# Antibody Fv variants against UPF0102 protein E3J79_02255

The target, bacterial UPF0102 protein E3J79_02255: MITKQKALGNRGEKLVADKLEKQGFTILARNYRKQFGEIDLIASNKDLLIFVEVKLRSSNNIDLAELIVPVKQRRISAAAKAYIAEKNYTNKFCRFDVALIYTAADTPCITYIANAFYVCD

The starting Fv: VH: QVQLQQPGTELVKPGASVKLSCKASGYTSTSSLMHWVKQRPGQGLEWIGHINTSNGRTNYNEKFKRMATLTVDKSSSTAYMQLSSLTSEDSAVYYCAREDRPKGQTQMYWGQGTSVTVSS VL: EIQMTQTTSSLSASLGDRVTISCRASQDTFNNLNWYQQKPDGTVKLLIYYAQILHSGVPSRFSGSGSGTDYSLTISNLEQEDIATYFCQQFLDLRPTFGGGTKLEIK

A model of the two together, with the target as the first chain:
């Protein structure tokens, strides 16, 4: 059964994907999952491969200290390494981004944080 | 405190190459970006590129791809930018800037810049 | 690529003034925008990141605001040490770009 929160999250991920496409990215994967980690969106353009975490927020304020905790960063990084190896993308620059979705208004607001964290080894 | 040491000046002849250094000291995270920025006299700032200091992956401004090469030496905590086939238009101050994201917060520090003069 | 415009290249103000420096992007940067201070001796420091967050050690008289394509840096209670050139920079896309700079002088 789909809850209101899950339905809003699915809409938020689609809106982020649509914005990325308008920015010239091709969406390569959605909800890429491994036992050791997962990534909400994977996209690329000519030179860049990005891994995007989409977070639903109840406030439009940014709290960078709580954006992505170290455990989550390691899980996303591990899944990204698996994806790169699986698809042989070893020559692209990789970037880890966060999209924050604020849904209190009639139209969801997206705050996009490029380079939210870097690969830890 | 993170500090970035750059040589103050370099005098180079047209057509030659130069290798600029940027030595980091102080606490350094396992992963960071080292940026390089050009500023011609009396003009604004131009981003040249960056390098991930942990894995050596680079990203270049297309304008500089043919002349700039970024590398890192992790054992000496030194980043390098080699500029090749220099002309008088390459006379500028070249900055390095290190960007870290501890606890998701941006920490960024700039070197003092290297003044490169290309003279005939 | 995203172009950044600072239409005011030079600005004069008095000590204690409130000064606002503007920056316009050619497209929405989603607040992926930094402000830098370059002192006359060439020293560069990050002041503001993500359009509104103060970098560590930056005095609270500096603040950033704006969204979409229009951003501002405000300096309240201007001090002598604030003589500098101020640059905005977007970092949303692959190639970060800078505004042309606004030189601030004190009368």
């Amino acid at each position: 059964m789909i809850t209101k929160q899950k339905a809003l999250g699915n809409r938020g991920e689609k809106l982020v994907a649509d914005k990325l496409e308008k920015q010239g990215f091709t969406i390569l994967a959605r909800n890429y999952r491994k036992q050791f980690g997962e990534i909400d969106l994977i996209a690329s353009n000519k030179d860049l491969l990005i891994f995007v975490e989409v977070k639903l927020r109840s406030s439009n304020n940014i709290d960078l200290a709580e954006l992505i905790v170290p455990v989550k960063q390691r899980r996303i990084s591990a899944a990204a390494k698996a994806y790169i190896a699986e698809k042989n993308y070893t020559n692209k620059f990789c970037r880890f981004d966060v999209a924050l979705i604020y849904t209190a208004a009639d139209t969801p607001c997206i705050t996009y944080i490029a380079n939210a964290f870097y690969v830890c080894d | 405190q993170v500090q970035l040491q750059q040589p103050g000046t370099e005098l180079v002849k047209p057509g030659a190459s130069v290798k600029l250094s940027c030595k980091a000291s102080g606490y350094t995270s396992t992963s960071s970006l080292m940026h390089w920025v050009k500023q011609r006299p009396g003009q604004g700032l131009e981003w040249i590129g960056h390098i991930n200091t942990s894995n050596g992956r680079t990203n270049y401004n297309e304008k500089f791809k043919r002349m700039a090469t970024l590398t890192v030496d992790k054992s000496s905590s030194t980043a390098y930018m080699q500029l090749s086939s220099l002309t008088s238009e390459d006379s500028a101050v070249y900055y390095c800037a290190r960007e870290d994201r501890p606890k998701g917060q941006t920490q960024m520090y700039w070197g003092q810049g290297t003044s490169v003069t290309v003279s005939s | 690529e995203i172009q950044m415009t600072q239409t005011t290249s030079s600005l004069s103000a008095s000590l204690g003034d409130r000064v606002t420096i503007s920056c316009r992007a050619s497209q929405d940067t989603f607040n992926n925008l930094n402000w830098y201070q370059q002192k006359p001796d060439g020293t560069v420091k990050l002041l503001i990141y993500y359009a509104q967050i103060l970098h560590s050690g930056v005095p609270s008289r500096f603040s950033g605001s704006g969204s979409g394509t229009d951003y501002s840096l405000t300096i309240s209670n201007l001090e002598q040490e604030d003589i500098a050139t101020y640059f905005c920079q977007q970092f949303l896309d692959l190639r970060p770009t800078f505004g042309g700079g606004t030189k601030l002088e004190i009368k």

Numbering is sequential along each chain. Binder residues are marked VH or VL, and all others are the target's.

In the starting complex, VH lay against Phe93, Asn115 and Tyr118. VL covered Lys19, Leu48, Leu64, Tyr112 and Ile113, and hydrogen-bonded to the backbone of Arg95, Tyr112 and Ala114. All structures and binding changes described here were computed, not measured.

## VL Tyr49Leu and VL Tyr50Gly

Both tyrosines rested on Leu64, and VL Tyr50 also contacted Ile113 and bonded to the Ala114 backbone. Computed binding fell steeply, so the starting design remained the running best. No reliable pose emerged. Removing two neighboring rings may have stripped away too much contact surface.

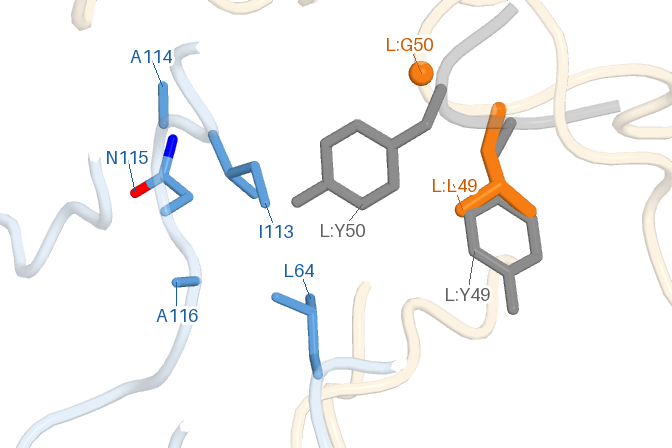
VL Tyr49Leu and VL Tyr50Gly near Leu64, Ile113 and Ala114, with old side chains gray, new ones orange and target residues blue. Here and below, any dashes link polar atoms that lie close in one sampled model; the text follows the consensus of the predictions, so the two can differ.

## VL Phe30Met

VL Phe30, in CDR-L1, lay against Lys19 and Tyr112. The change was predicted to boost binding and was carried forward. Methionine kept both contacts and added Gln23, while VL Asp28 gained a salt bridge to Lys19. A flexible side chain may fit this helix better than a rigid ring, apparently outweighing contacts lost by VH Arg101 and VL Tyr50.

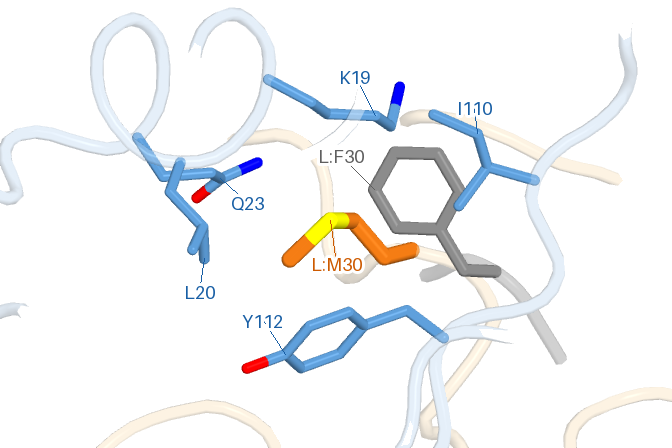
VL Phe30Met beside Lys19, Gln23 and Tyr112.

## VH Lys103Asn and VH Gly104Ser

These CDR-H3 residues only grazed Ala65 and Leu64, respectively. Computed binding held level, and neither change was kept. The asparagine stayed peripheral and the serine met Leu67, while VH Gln105 reached Leu64 and VL Phe91 reached Ala114. The extra contacts brought no evident benefit.

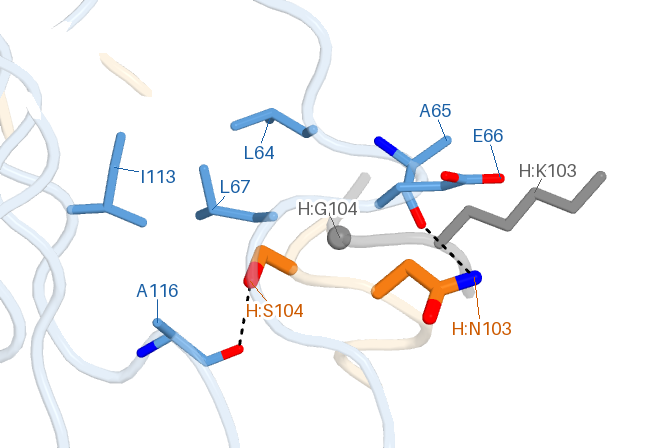
VH Lys103Asn and VH Gly104Ser near Leu64, Ala65 and Leu67.

## VH Arg101Met and VL Tyr49Ile

VH Arg101 bonded to the Asn115 backbone and leaned on Tyr118, whereas VL Tyr49 by now had no stable contact. Computed binding went down, and the pair was dropped. Methionine touched Asn115, Ala116 and Tyr118, and isoleucine touched Leu64, but the hydrogen bond was gone. Its loss is a plausible cause, though the two changes were not separated.

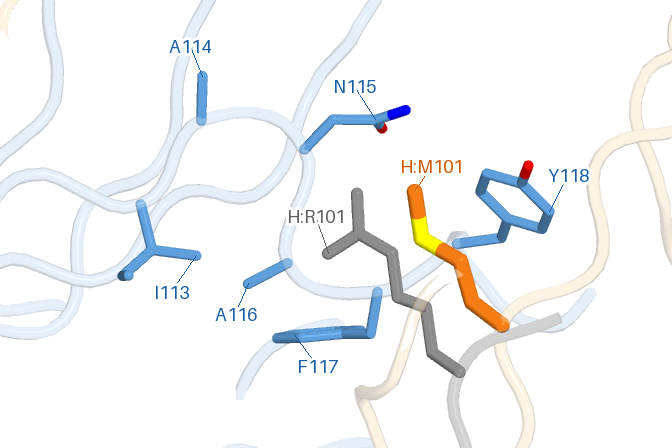
VH Arg101Met beside Asn115, Ala116 and Tyr118.

## VH Arg101Lys and VL Leu92Phe

VH Arg101 still engaged Asn115 and Tyr118. In CDR-L3, VL Leu92 contacted Tyr112 and bonded through its backbone to Arg95. This variant was predicted to boost binding and became the running best.

Lysine, a hydrogen-bond donor like arginine, preserved both interactions. Phenylalanine kept the leucine's contacts and extended to Gln23 and Phe25, and VH Gln105 settled on Leu64. Better filling of the aromatic patch may explain the gain, although neither change was tested alone.

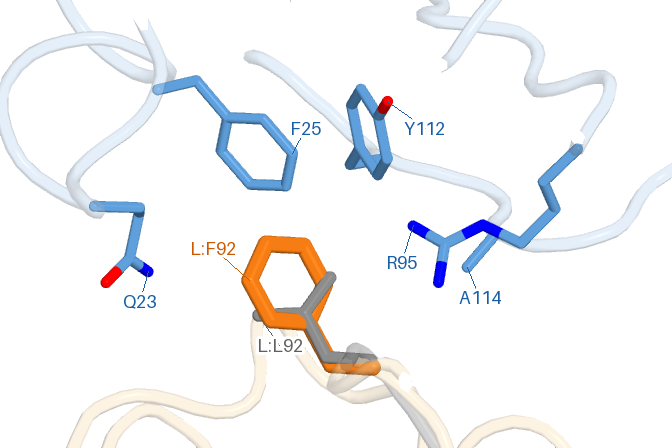
VL Leu92Phe among Gln23, Phe25, Arg95 and Tyr112.

## VH Lys103Met and VL Tyr49Phe

VH Lys103 skimmed Leu64 and Ala65, and VL Tyr49 was back against Leu64. Predicted binding was essentially unchanged, and the running best stood. Both replacements made only glancing contact, suggesting that neither the charge nor the hydroxyl had contributed much.

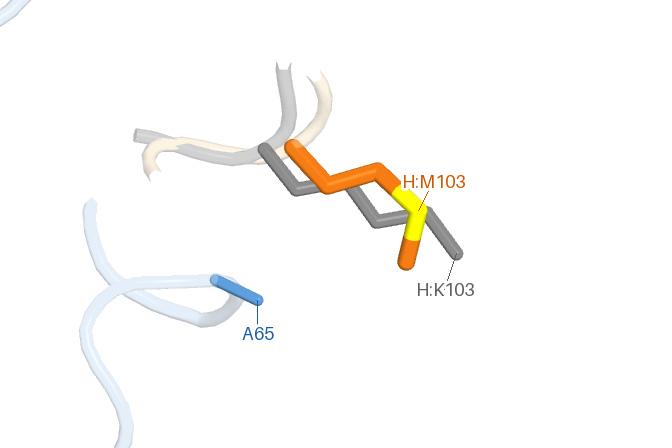
VH Lys103Met near Ala65.

## VL Phe92Arg and VL Leu94Met

VL Phe92 contacted Gln23, Phe25 and Tyr112, while VL Leu94 covered Asp47, Leu48 and Phe93. Together the changes were predicted to diminish binding sharply, and they were discarded.

Arginine hydrogen-bonded to Gln23 and kept the backbone bond to Arg95, but left both aromatic residues. Methionine traded Asp47 for Arg95 and Asn115, and VL Asp28 lost its bond to Gln23. Replacing a ring with a charge beside Phe25 and Tyr112 was probably costly, though the methionine may share responsibility.

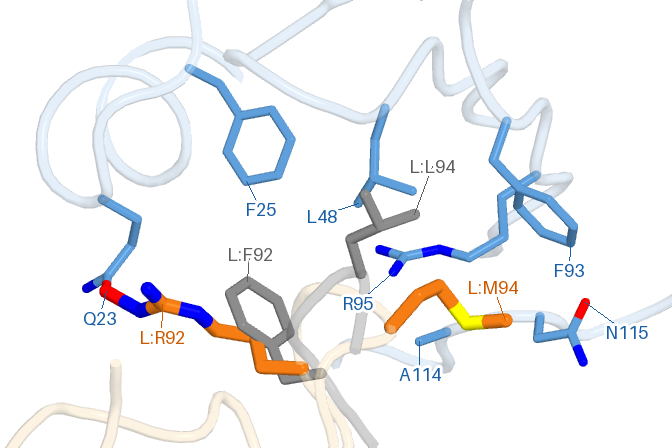
VL Phe92Arg and VL Leu94Met with Gln23, Phe25, Leu48, Phe93 and Arg95.

## VH Ser54Phe and VH Asp100Asn

VH Ser54, in CDR-H2, brushed Val119 and Cys120, and VH Asp100 brushed Tyr118. Computed binding hardly moved, so both were left behind. The ring lay on Cys120 and Asp121, while the asparagine remained marginal. The target's tail may be too mobile to reward added contact.

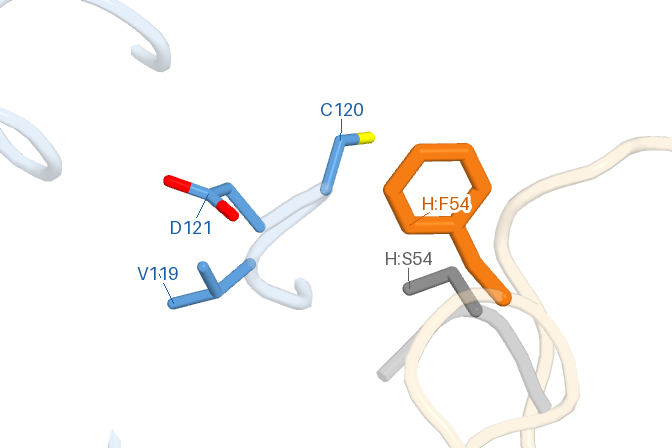
VH Ser54Phe beside Val119, Cys120 and Asp121.

## VH Asp100Tyr and VH Gln105Leu

VH Asp100 had only slight contact with Tyr118, and VH Gln105 sat on Leu64. Computed binding went up, and both changes entered the running best.

Leucine nestled against Ile62 and Ile113, while the tyrosine found no lasting partner. VH Lys103 now contacted Asp63 and formed a backbone-to-backbone bond with Leu64. VL Tyr49 left Leu64, and VL Tyr50 shifted from Ile113 and Ala114 toward Thr111. Burying leucine against two isoleucines is a likely benefit, but the tyrosine could have helped by reshaping the loop.

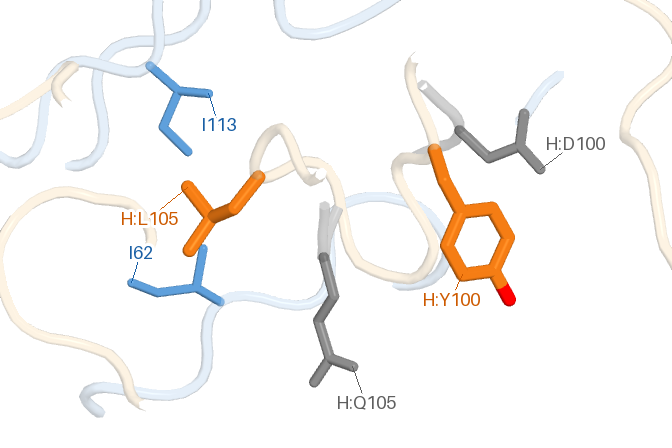
VH Asp100Tyr and VH Gln105Leu with Ile62 and Ile113, the old binder overlaid on the new pose.

## VH Lys103Gly and VL Pro96Trp

VH Lys103 engaged Asp63 and Leu64, while VL Pro96 had no steady partner. Predicted binding dropped heavily, and the variant was set aside. Glycine lost the Asp63 contact and the Leu64 bond, and tryptophan made no stable contact. VH Leu105 slid from both isoleucines onto Leu64, and VL Met30 left Gln23. The combination may have unseated CDR-H3.

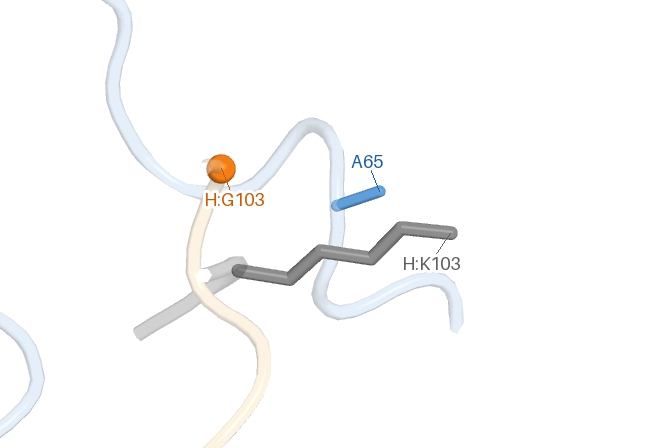
VH Lys103Gly near Ala65, the old binder overlaid on the new pose.

## VH Ser31Gly and VL Tyr50Gln

VH Ser31 by now only grazed Tyr118 and Val119. VL Tyr50 lay on Thr111 and bonded to the Tyr112 backbone. The pair was predicted to diminish binding and was not kept. Glutamine preserved the bond but lost Thr111, and glycine stayed marginal. This hints that the ring's surface mattered, although a cost from the glycine cannot be excluded.

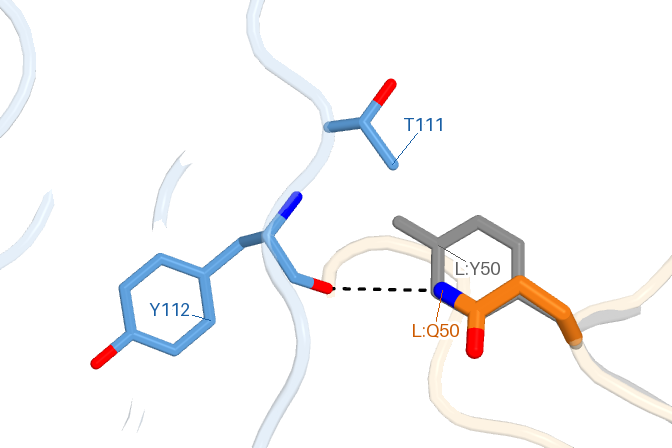
VL Tyr50Gln beside Thr111 and Tyr112.

## VH Leu105Arg

VH Leu105 sat against Ile62 and Ile113. With arginine there, computed binding went down, so leucine stayed. Arginine merely skirted Asp63 and Leu64, and VH Lys103 lost its hold on both. New contacts elsewhere, including a bond from VH Asn52 to the Val119 backbone, did not compensate. As a lone change, this is direct evidence that the isoleucine patch probably prefers a nonpolar side chain to a charged one.

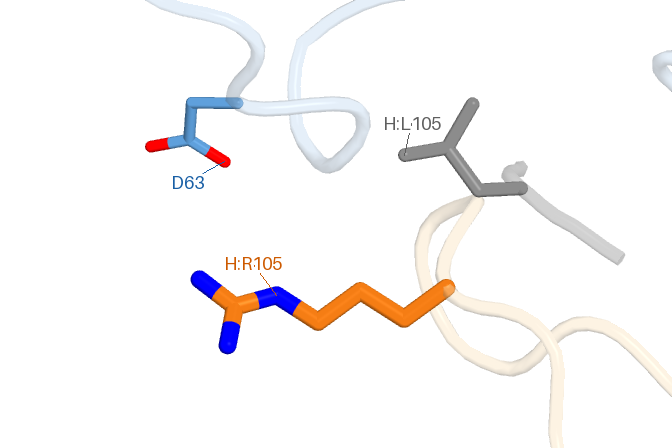
VH Leu105Arg near Asp63, the old binder overlaid on the new pose.

## VH Lys103Gly and VH Gly104Ala

VH Lys103 held Asp63 and Leu64, and VH Gly104 lightly touched Leu64, Ile113 and Ala116. Computed binding stayed about level, and neither change was adopted. The lysine's interactions vanished and VH Leu105 lost Ile62, but alanine met Ile113 and Ala116, perhaps offsetting this. Glycine at VH 103 was therefore not always costly.

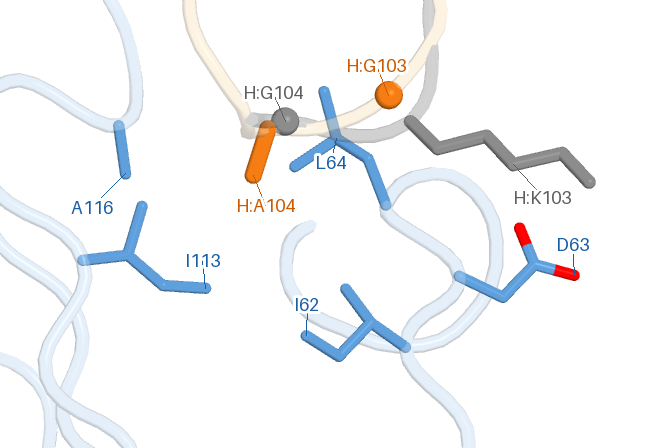
VH Lys103Gly and VH Gly104Ala near Asp63, Leu64, Ile113 and Ala116.

## VL Phe91Tyr and VL Pro96Trp

VL Phe91 brushed Arg95 and Ala114, and VL Pro96 lacked a stable contact. No real change in binding was predicted, and the running best remained. Neither replacement gained a partner. VL Tyr50 added Ile62 and Tyr112, while VH Glu99 and VH Lys103 lost hydrogen bonds. Since the tryptophan was tolerated here, its earlier steep loss with VH Lys103Gly may have depended on that pairing, for reasons the contacts leave unclear.

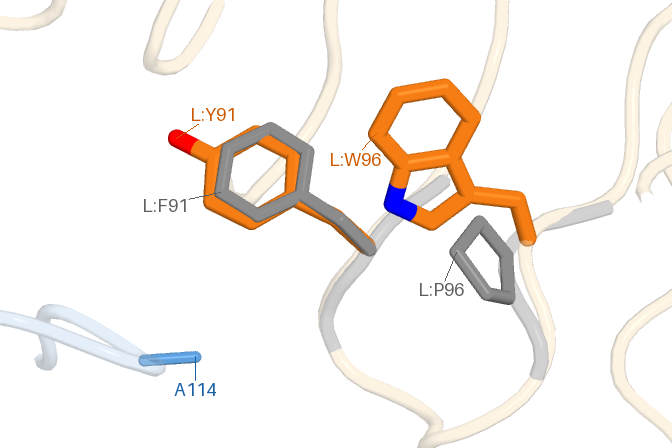
VL Phe91Tyr and VL Pro96Trp with Ala114.

## VH Gly104Ala and VL Phe91Tyr

Both original residues made only light contacts, VH Gly104 with Leu64, Ile113 and Ala116, and VL Phe91 with Arg95 and Ala114. Computed binding was much the same, so the pair was not retained. Alanine pressed on Leu64 and Ala116, and VH Lys101 bonded to Tyr118. However, VH Lys103 lost its Leu64 bond and VH Asn59 left Phe93, so gains and losses may have canceled.

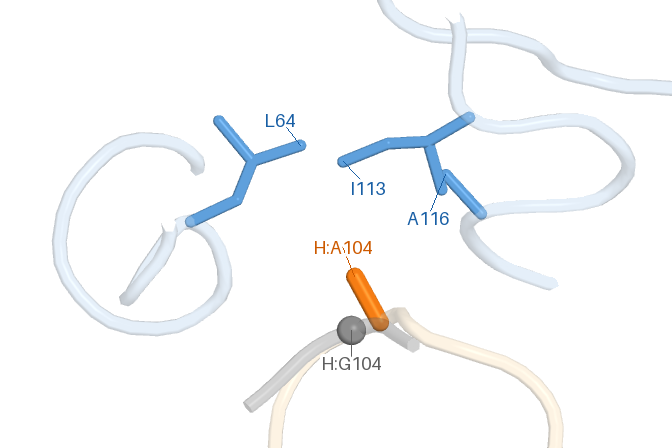
VH Gly104Ala beside Leu64, Ile113 and Ala116.

## VH Gly104Ala and VL Thr29Val

VH Gly104 grazed Leu64, Ile113 and Ala116, while VL Thr29 had no consistent contact. Predicted binding showed little difference, and the running best stood. Valine found no partner, and alanine again met Leu64 and Ala116. The VH Lys103 bond and VH Asn59 contact again disappeared, as did that of VL Met30 with Gln23. The added methyl group seemed to trade contacts without net gain.

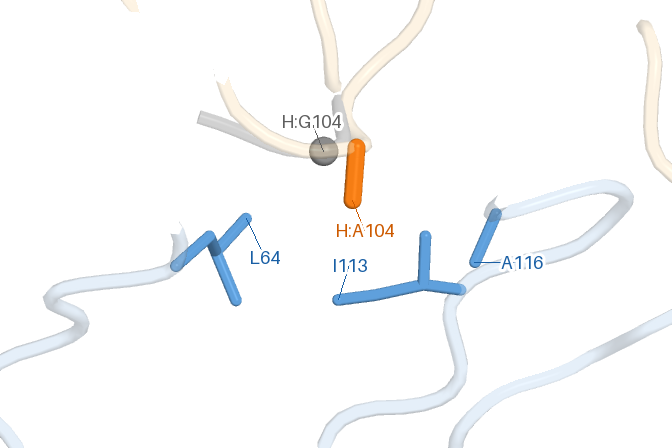
VH Gly104Ala with Leu64, Ile113 and Ala116.

## The resulting design and what the target favors

The best design overall carried VH Asp100Tyr, VH Arg101Lys, VH Gln105Leu, VL Phe30Met and VL Leu92Phe. Its interface was modelled with confidence, and its predicted binding was far above that of the start.

Its sequence: VH: QVQLQQPGTELVKPGASVKLSCKASGYTSTSSLMHWVKQRPGQGLEWIGHINTSNGRTNYNEKFKRMATLTVDKSSSTAYMQLSSLTSEDSAVYYCAREYKPKGLTQMYWGQGTSVTVSS VL: EIQMTQTTSSLSASLGDRVTISCRASQDTMNNLNWYQQKPDGTVKLLIYYAQILHSGVPSRFSGSGSGTDYSLTISNLEQEDIATYFCQQFFDLRPTFGGGTKLEIK

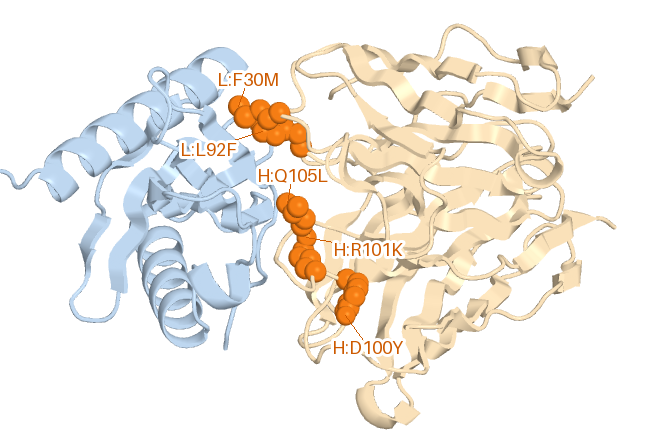
The whole final complex, with the target pale blue, the binder pale orange and side chains that differ from the start as orange spheres.

The predictions favor nonpolar side chains on two patches. On one, flexible VL Met30 and aromatic VL Phe92 shared Gln23 and Tyr112, with the ring also reaching Phe25. On the other, aliphatic VH Leu105 covered Ile62 and Ile113. Around these, they favor a hydrogen-bond donor at VH 101 for the Asn115 backbone and a tyrosine at VL 50, though both inferences rest on paired changes.

Other contacts were never tested singly: VL Asp28 paired with Lys19, VL Asn32 bonded to the Tyr112 and Ala114 backbone, VL Leu94 and VH His50 lay on Phe93, and VH Leu33 and VH Glu99 engaged Tyr118.

The predictions argue against arginine at VH 105 and probably at VL 92, against removing both rings at VL 49 and 50, and against combining VH Lys103Gly with VL Pro96Trp. Extra contact at the target's tail or from VH 104 brought no computed gain in the combinations tried.